The starting design was an antibody Fv seated against a loop and its flanking helices on an unannotated protein, possibly a single domain, from an Actinomycetes bacterium.

Target: MAIIKSVLPIIQERIAKLSEVPQMVKFLFGETIEIDSESKAKISDDVSKDVLRKSLAALAPLTVWSHDSIDAALRTVLIDEMGLKPRIAFGAVRIAVTGSHISPPLFESMELLGKDRALTRIKNAI

Starting design: VH: DVQLQESGPGLVKPSQSLSLTCSVTGYSITGEVQWNWIRQFPGNKLEWMGYISHVGYTYYNPSLKNRVSITRDTSKNQFFLKLNSVTAEDTARYYCTRDDDGLDYWGQGTLVTVSA VL: DIVMTQSQKFMSTSVGDRVSITCKASQNINNFLAWYQQKPGQSPKLLIYSASTRHTGVPDRFTGSGSGTDFTLTINNMKSEDLADYFCQQDLMATLTFGAGTKLELK

Predicted structure:
């Protein structure tokens, strides 16, 4: 209940009905995540795997776990250095962390999830 | 139904700035996609100029160096192109596009001629 | 930048033919390739994304194939409305790059 109250401000514009809230935020309630088969196929290619490895390396040393610091670290490595389209870069991370290609805003979701769980999920998706 | 429409002056003098507007209907420019400017030269060559993201982050073609800027007005659902210090080589048809899975929506394009 | 090469600028064809247009990328782009059709006086239109996925509304006679560096757009049972310029585009890097185009003409 407390987690749902914290997430409502970040998902309000993305939901059409209150019945969508449980599925939209299901990823916040477990240590691990199951990635649906459609989404798993989308991150099986070499580029997606490289994205996940580079993301793990960029996020691991962060001492401040906020949506701003997560955004800056991932943008630096995936967009500025790798030069990837944002949809490809952040899409792979979104699937790894939330289990689906559709989720609440990614960096805010990762902030709420916490560093340890976010990194574990990225590592497990590689 | 998503529609994009370019507008702006069709004739620009050398050394001045080219300014164009893309008006978007049927979809919010704050939706999780990228909004691009692409131009097509005489002879049909296509060149990507840059994008503005759904949150306002910009990325530009390095070949245009610091001549290009892209901005937006979310209240009007519009985004804009500015290209500084134009020459005759900037004469082209300018398109705004949406990038989702591919460049799925294009405006009709507007011809901009750079001539003294 | 990733250079996209369409080695044939022009292709002569007839209604009913099977036509194959090729595109080569200067480096591995996996399946991140799109094809566009541009008819005279019109904007480009997305045909294929992810190398082989047809965009909504694109007829079945258009098929895309290939991965890595070598890609093909095939038009089966070519129709007069398919006379157009065709462009490939790498869809991997943020700096998008296009082939120079292939124009289909009647024999």
């Amino acid at each position: 209940m407390a987690i749902i109250k914290s997430v409502l401000p970040i998902i309000q514009e993305r939901i059409a009905k209150l019945s969508e809230v449980p599925q939209m935020v299901k990823f916040l309630f477990g240590e691990t995540i199951e990635i649906d088969s459609e989404s798993k196929a989308k991150i099986s290619d070499d580029v997606s795997k490289d994205v996940l490895r580079k993301s793990l390396a960029a996020l691991a040393p962060l001492t401040v776990w906020s949506h701003d610091s997560i955004d800056a670290a991932l943008r630096t490595v995936l967009i500025d250095e790798m030069g990837l389209k944002p949809r490809i870069a952040f899409g792979a991370v979104r699937i790894a962390v939330t289990g689906s290609h559709i989720s609440p805003p990614l960096f805010e979701s990762m902030e709420l999830l916490g560093k340890d769980r976010a990194l574990t999920r990225i590592k497990n998706a590689i | 139904d998503v529609q994009l429409q370019e507008s702006g002056p069709g004739l620009v003098k050398p050394s001045q700035s080219l300014s164009l507007t893309c008006s978007v209907t049927g979809y919010s420019i704050t939706g999780e996609v990228q909004w691009n400017w692409i131009r097509q030269f005489p002879g049909n060559k296509l060149e990507w100029m840059g994008y503005i993201s759904h949150v306002g982050y910009t990325y530009y073609n390095p070949s245009l160096k610091n001549r290009v800027s892209i901005t937006r007005d979310t209240s009007k659902n519009q985004f804009f192109l500015k290209l500084n210090s134009v020459t005759a080589e900037d004469t082209a048809r300018y398109y705004c596009t949406r990038d989702d899975d591919g460049l799925d929506y294009w405006g009709q394009g507007t011809l901009v001629t750079v001539s003294a | 930048d990733i250079v996209m090469t369409q080695s044939q600028k022009f292709m002569s064809t007839s209604v009913g033919d099977r036509v194959s247009i090729t595109c080569k990328a200067s480096q591995n782009i996996n399946n991140f390739l799109a094809w566009y059709q541009q008819k005279p006086g019109q904007s480009p239109k997305l045909l294929i994304y992810s190398a082989s996925t047809r965009h909504t509304g694109v007829p079945d006679r258009f098929t895309g194939s290939g991965s890595g560096t070598d890609f093909t757009l095939t038009i089966n049972n070519m129709k007069s409305e398919d006379l157009a310029d065709y462009f490939c585009q790498q869809d991997l890097m943020a700096t998008l790059t296009f082939g120079a185009g292939t124009k289909l003409e009647l024999k």

All structures and binding effects here were predicted by a model, not measured in a laboratory. Numbering runs sequentially along each chain.

Acidic side chains met a basic surface: heavy E32 paired with target R14 and R94, while heavy D99, heavy D101 and light D91 engaged target K85 and R87 between them. Light L92 and A94 made backbone hydrogen bonds to target K85 and G83, respectively.

## Round 1: Two phenylalanines

Light N30F replaced a residue grazing target D45, D46 and V47, and light M93F one resting on target G83. Predicted binding was essentially unchanged, so the starting design stayed. The rings reached target V47 and L84, and target R87 switched partners from light D91 to heavy D100, with no evident net benefit.

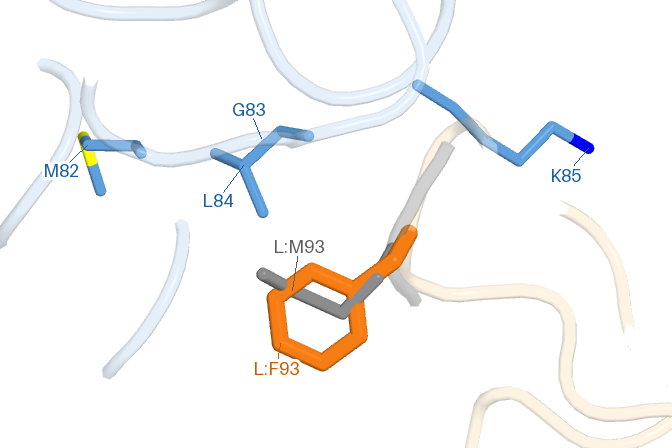
Light M93F near target M82 to K85, with the old side chain gray, the new one orange and target residues blue. Only one of the repeated predictions is pictured each time, with dashes for its possible hydrogen bonds; the text follows the consensus of the predictions, so the two can differ.

## Round 2: Relocating a charge

Heavy S53D changed a serine with no steady contact, and heavy D100N an aspartate with a backbone hydrogen bond to target R87. The pair outperformed the start in silico and was kept. Heavy D53 formed a salt bridge with target R75, and heavy N100 preserved the backbone bond. The new charge pair plausibly helped, though neither mutation was tested alone.

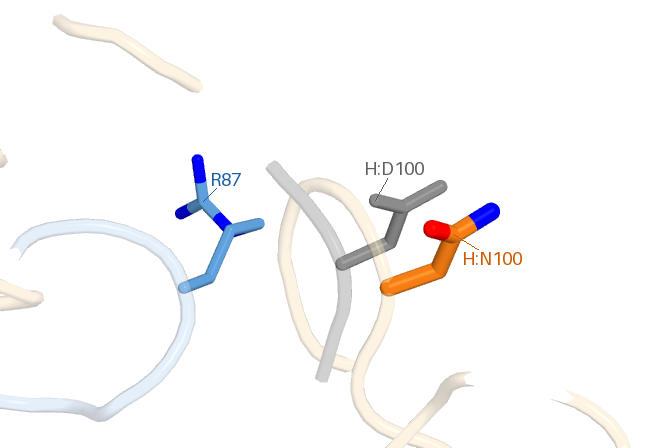
Heavy D100N beside target R87.

## Round 3: Alanine, serine and arginine

Heavy Q34A, heavy D53S and light M93R altered residues that respectively brushed target K85 and P86, paired with R75 and lay against G83. Predicted binding was weaker than for the best design so far. Light R93 hydrogen-bonded to the backbone of target M82 and G83, but both heavy positions lost contact, which probably outweighed that gain.

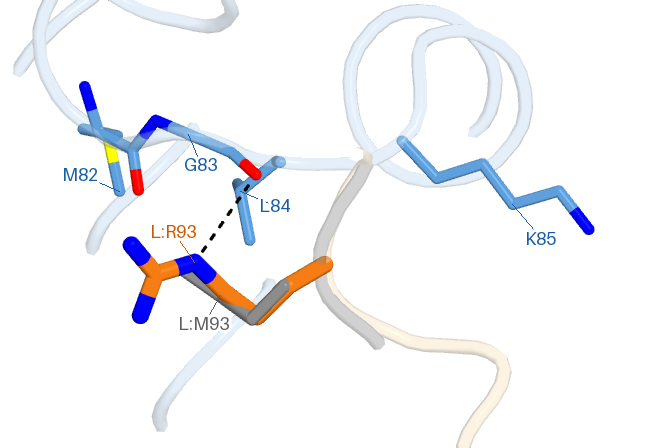
Light M93R near target M82 to K85.

## Round 4: Position 32 in both chains

Heavy E32D shortened the acid bridging target R14 and R94, while light F32S replaced the ring on target I88. The pair was computed to be roughly neutral and was not kept. Both salt bridges vanished, and light S32 only skimmed I88. New packing, by heavy Y57 on target I79 and light L92 on I88, may have compensated.

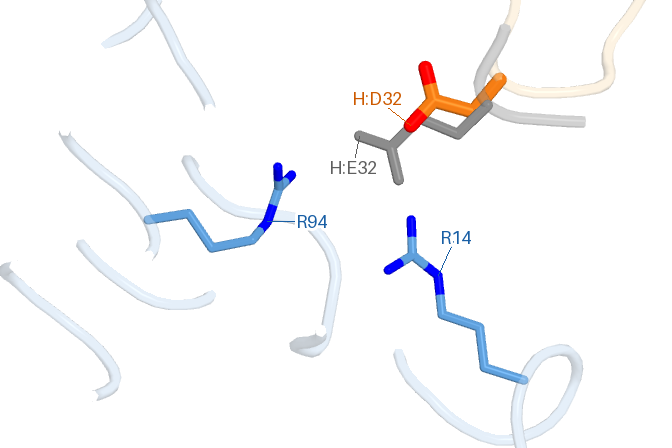
Heavy E32D with target R14 and R94.

## Round 5: Two serines

Heavy D53S and Y59S replaced the partners of target R75 and I79. This was a far poorer predicted binder than the best design so far. Neither serine held a contact, suggesting that a salt bridge and nonpolar packing on this helix were costly to lose together.

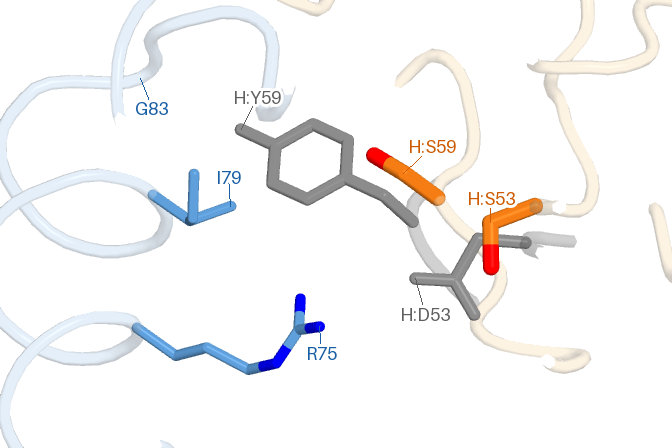
Heavy Y59S and D53S with target R75, I79 and G83.

## Round 6: Each chain's first binding loop

Heavy G31N changed a residue without steady contacts, heavy Q34L one grazing target K85 and P86, and light F32Y the ring on target I88. Predicted binding was stronger, and all three were carried forward. Heavy L34 packed against K85 and P86, light L96 settled against K85, and light Y32 added a hydrogen bond to target D45. Heavy N31 stayed out of contact. Leucine may suit the nonpolar carbons of lysine and proline, but its contribution was not isolated.

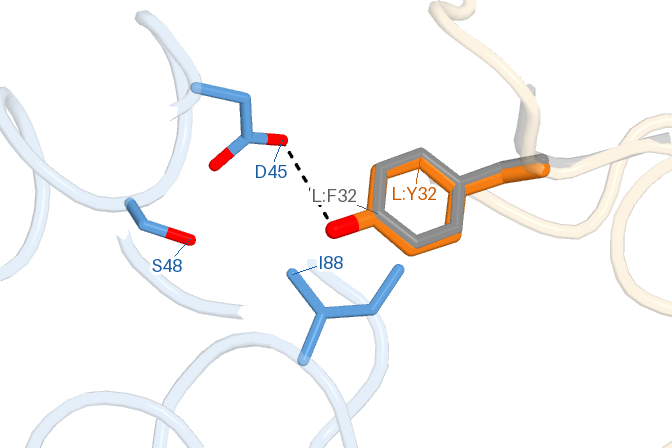
Light F32Y with target D45, S48 and I88.

## Round 7: Isoleucine and serine

Light Y32I replaced the tyrosine touching target D45 and I88, and light A94S an alanine backbone-bonded to target G83. The combination was computed to be favorable and became the best design so far. Light I32 retained only the I88 packing, while light S94 kept the G83 bond and added one to the backbone of target L84. Light M93 also reached L84, though light L92 left target V47. A closer grip on the target loop could explain the gain.

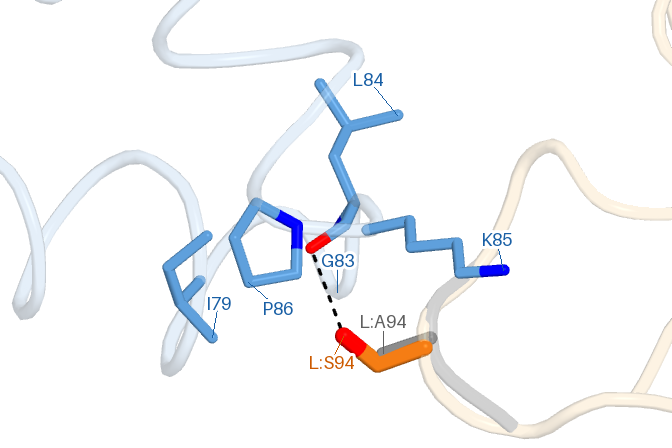
Light A94S with target I79 and G83 to P86.

## Round 8: Serine and tyrosine

Heavy D53S changed the partner of target R75, and light I32Y the residue against target I88. The variant underperformed in silico and was dropped. Tyrosine still packed on I88, whereas serine lost R75, making the missing salt bridge the likelier cause.

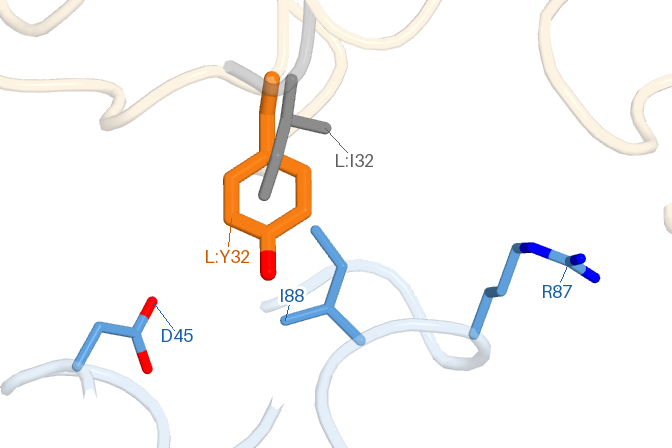
Light I32Y with target D45, R87 and I88.

## Round 9: Heavy 100 and light 32

Light I32Y, at the target I88 contact, now came with heavy N100S, at the backbone bond to target R87. Predicted binding hardly moved, and neither was adopted. Both contacts survived, as expected for a backbone bond and a still-bulky side chain. This pointed further toward heavy D53S as the liability in round 8.

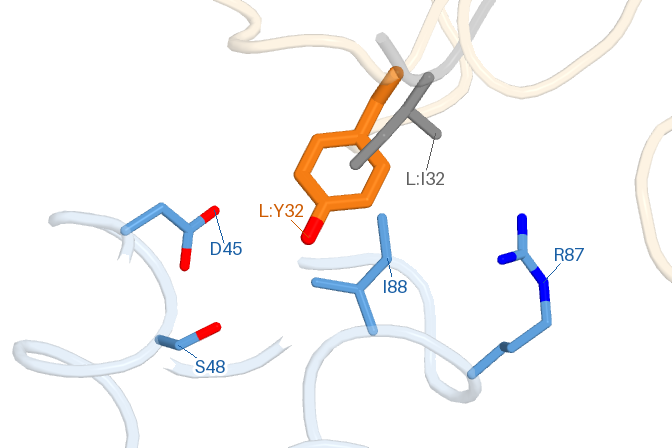
Light I32Y with target D45, S48, R87 and I88.

## Round 10: Two amides and a phenylalanine

Heavy D53N altered the partner of target R75, and heavy Y57F a tyrosine lying on R75 and I79 and hydrogen-bonding to target D80. Light S94N changed the residue bonded to target G83 and L84. The trio was computed to be strongly unfavorable and was discarded. Light N94 kept its bonds, but the R75 bridge, the D80 bond and the I79 packing by heavy 57 and 59 all disappeared. Loosening that helix was the probable cost.

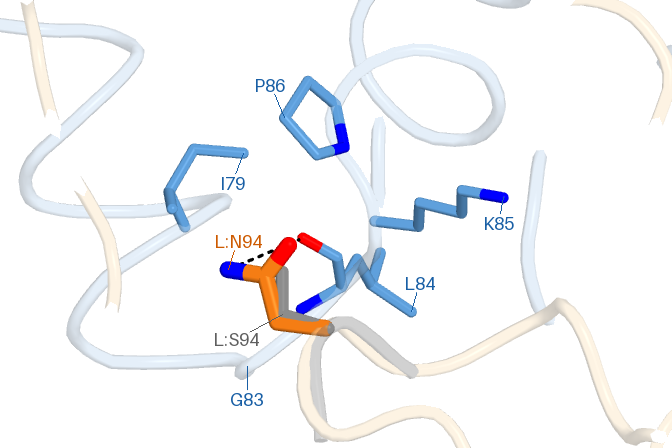
Light S94N with target I79 and G83 to P86.

## Round 11: Glutamine, phenylalanine and glycine

Heavy E32Q neutralized the partner of target R14 and R94, heavy V55F enlarged a residue brushing target R75, and light I32G removed the side chain on target I88. Predicted binding was much weaker than for the best design so far. Heavy Q32 only hydrogen-bonded to R14, heavy F55 still just grazed R75, and light G32 lost contact. Round 4 had tolerated similar losses, so contacts alone did not explain this. The missing charge or glycine's flexibility might have mattered.

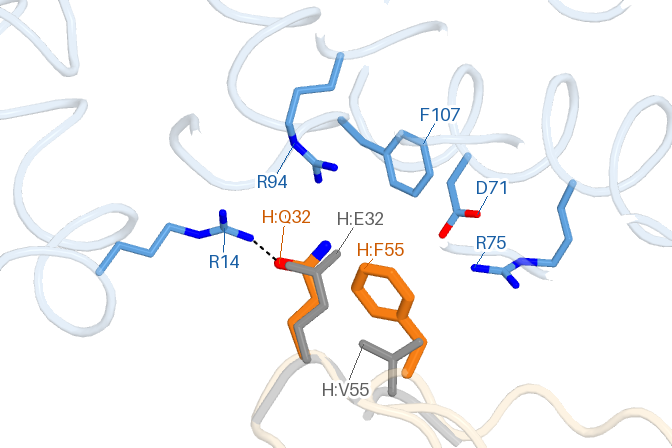
Heavy E32Q and V55F with target R14, D71, R75, R94 and F107.

## Round 12: Longer side chains

Heavy D101E lengthened the acid paired with target R87, and light I32Y revisited the target I88 contact. The variant performed comparably in silico, leaving the round 7 design in place. Glutamate kept the salt bridge and packed on R87, while tyrosine added contacts to target D45 and V47. Light M93 left target L84, perhaps offsetting those additions.

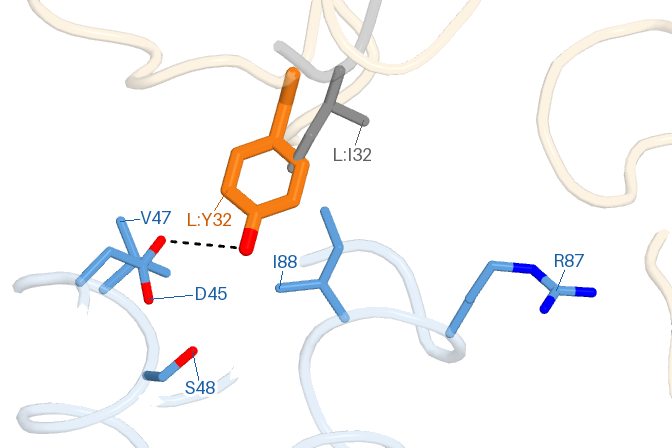
Light I32Y with target D45, V47, S48, R87 and I88.

## Round 13: Around the target loop

Heavy Y51N replaced the ring on target P86, light D91V the acid bridging target K85 and R87, and light L92I a residue touching target L84 and backbone-bonded to K85. The result was a far poorer predicted binder and was set aside. Light I92 kept its contacts, but heavy N51 lost P86 and light V91 made neither bridge. Heavy L34, D53 and Y57 also lost interactions, suggesting that the disturbance spread across the interface.

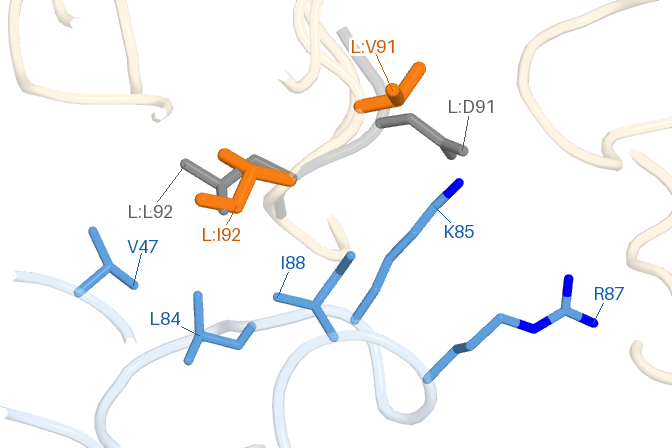
Light L92I and D91V with target V47, L84, K85, R87 and I88.

## Round 14: Phenylalanine and threonine

Heavy Y57F removed the hydroxyl bonded to target D80, and light L92T replaced the leucine on target L84. The pair underperformed the best design so far in silico. Heavy F57 still covered target R75 and I79, and light T92 kept its backbone bond. The lost D80 bond, the lost L84 packing, or both were probably responsible.

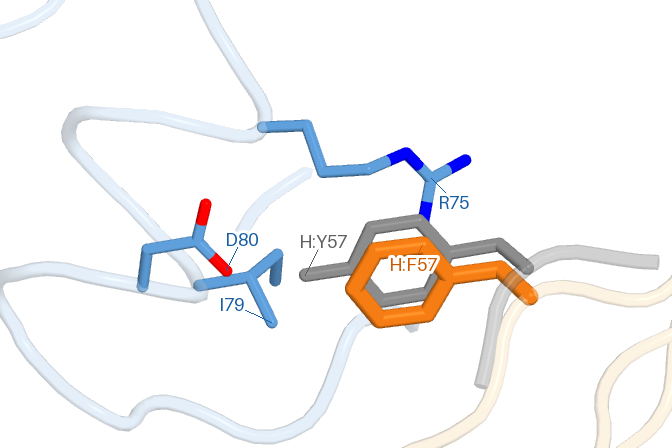
Heavy Y57F with target R75, I79 and D80.

## What the predictions favor

The round 7 design was the overall best, with much stronger predicted binding than the start. It carried heavy G31N, Q34L, S53D and D100N, plus light F32I and A94S.

Final design: VH: DVQLQESGPGLVKPSQSLSLTCSVTGYSITNEVLWNWIRQFPGNKLEWMGYIDHVGYTYYNPSLKNRVSITRDTSKNQFFLKLNSVTAEDTARYYCTRDNDGLDYWGQGTLVTVSA VL: DIVMTQSQKFMSTSVGDRVSITCKASQNINNILAWYQQKPGQSPKLLIYSASTRHTGVPDRFTGSGSGTDFTLTINNMKSEDLADYFCQQDLMSTLTFGAGTKLELK

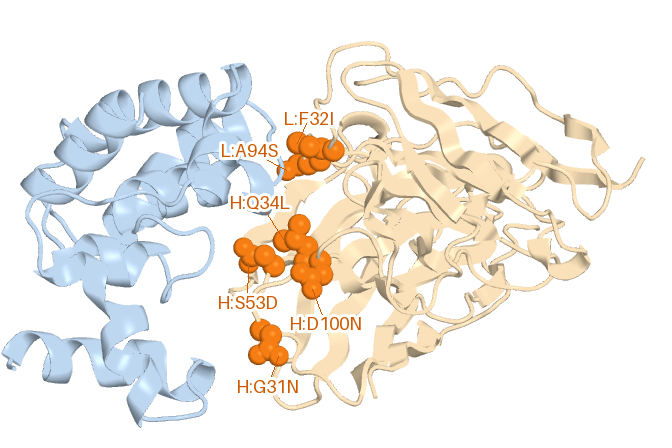
The final complex, with the target pale blue, the binder pale orange and side chains that differ from the start as orange spheres.

The predictions favor acids facing this target's basic residues: heavy 53 for R75, heavy 32 for R14 and R94, and heavy 99, heavy 101 and light 91 around K85 and R87. They also favor leucine at heavy 34 and tyrosine at heavy 51 over target P86, and tyrosines at heavy 57 and 59 along the R75 to D80 helix. Light L92 and S94 supply packing and hydrogen bonds to the target loop.

Light 32 accepts several side chains beside target I88, and heavy 100 takes asparagine or serine. Extra bulk or contacts did not reliably improve predicted binding. Because mutations came in groups, individual blame is uncertain, but the clearest thing to avoid is losing the heavy 53 acid. Neutralizing heavy 32 or light 91, trimming the heavy-chain interface tyrosines, and placing glycine at light 32 or threonine at light 92 also appeared only in poorer predicted binders.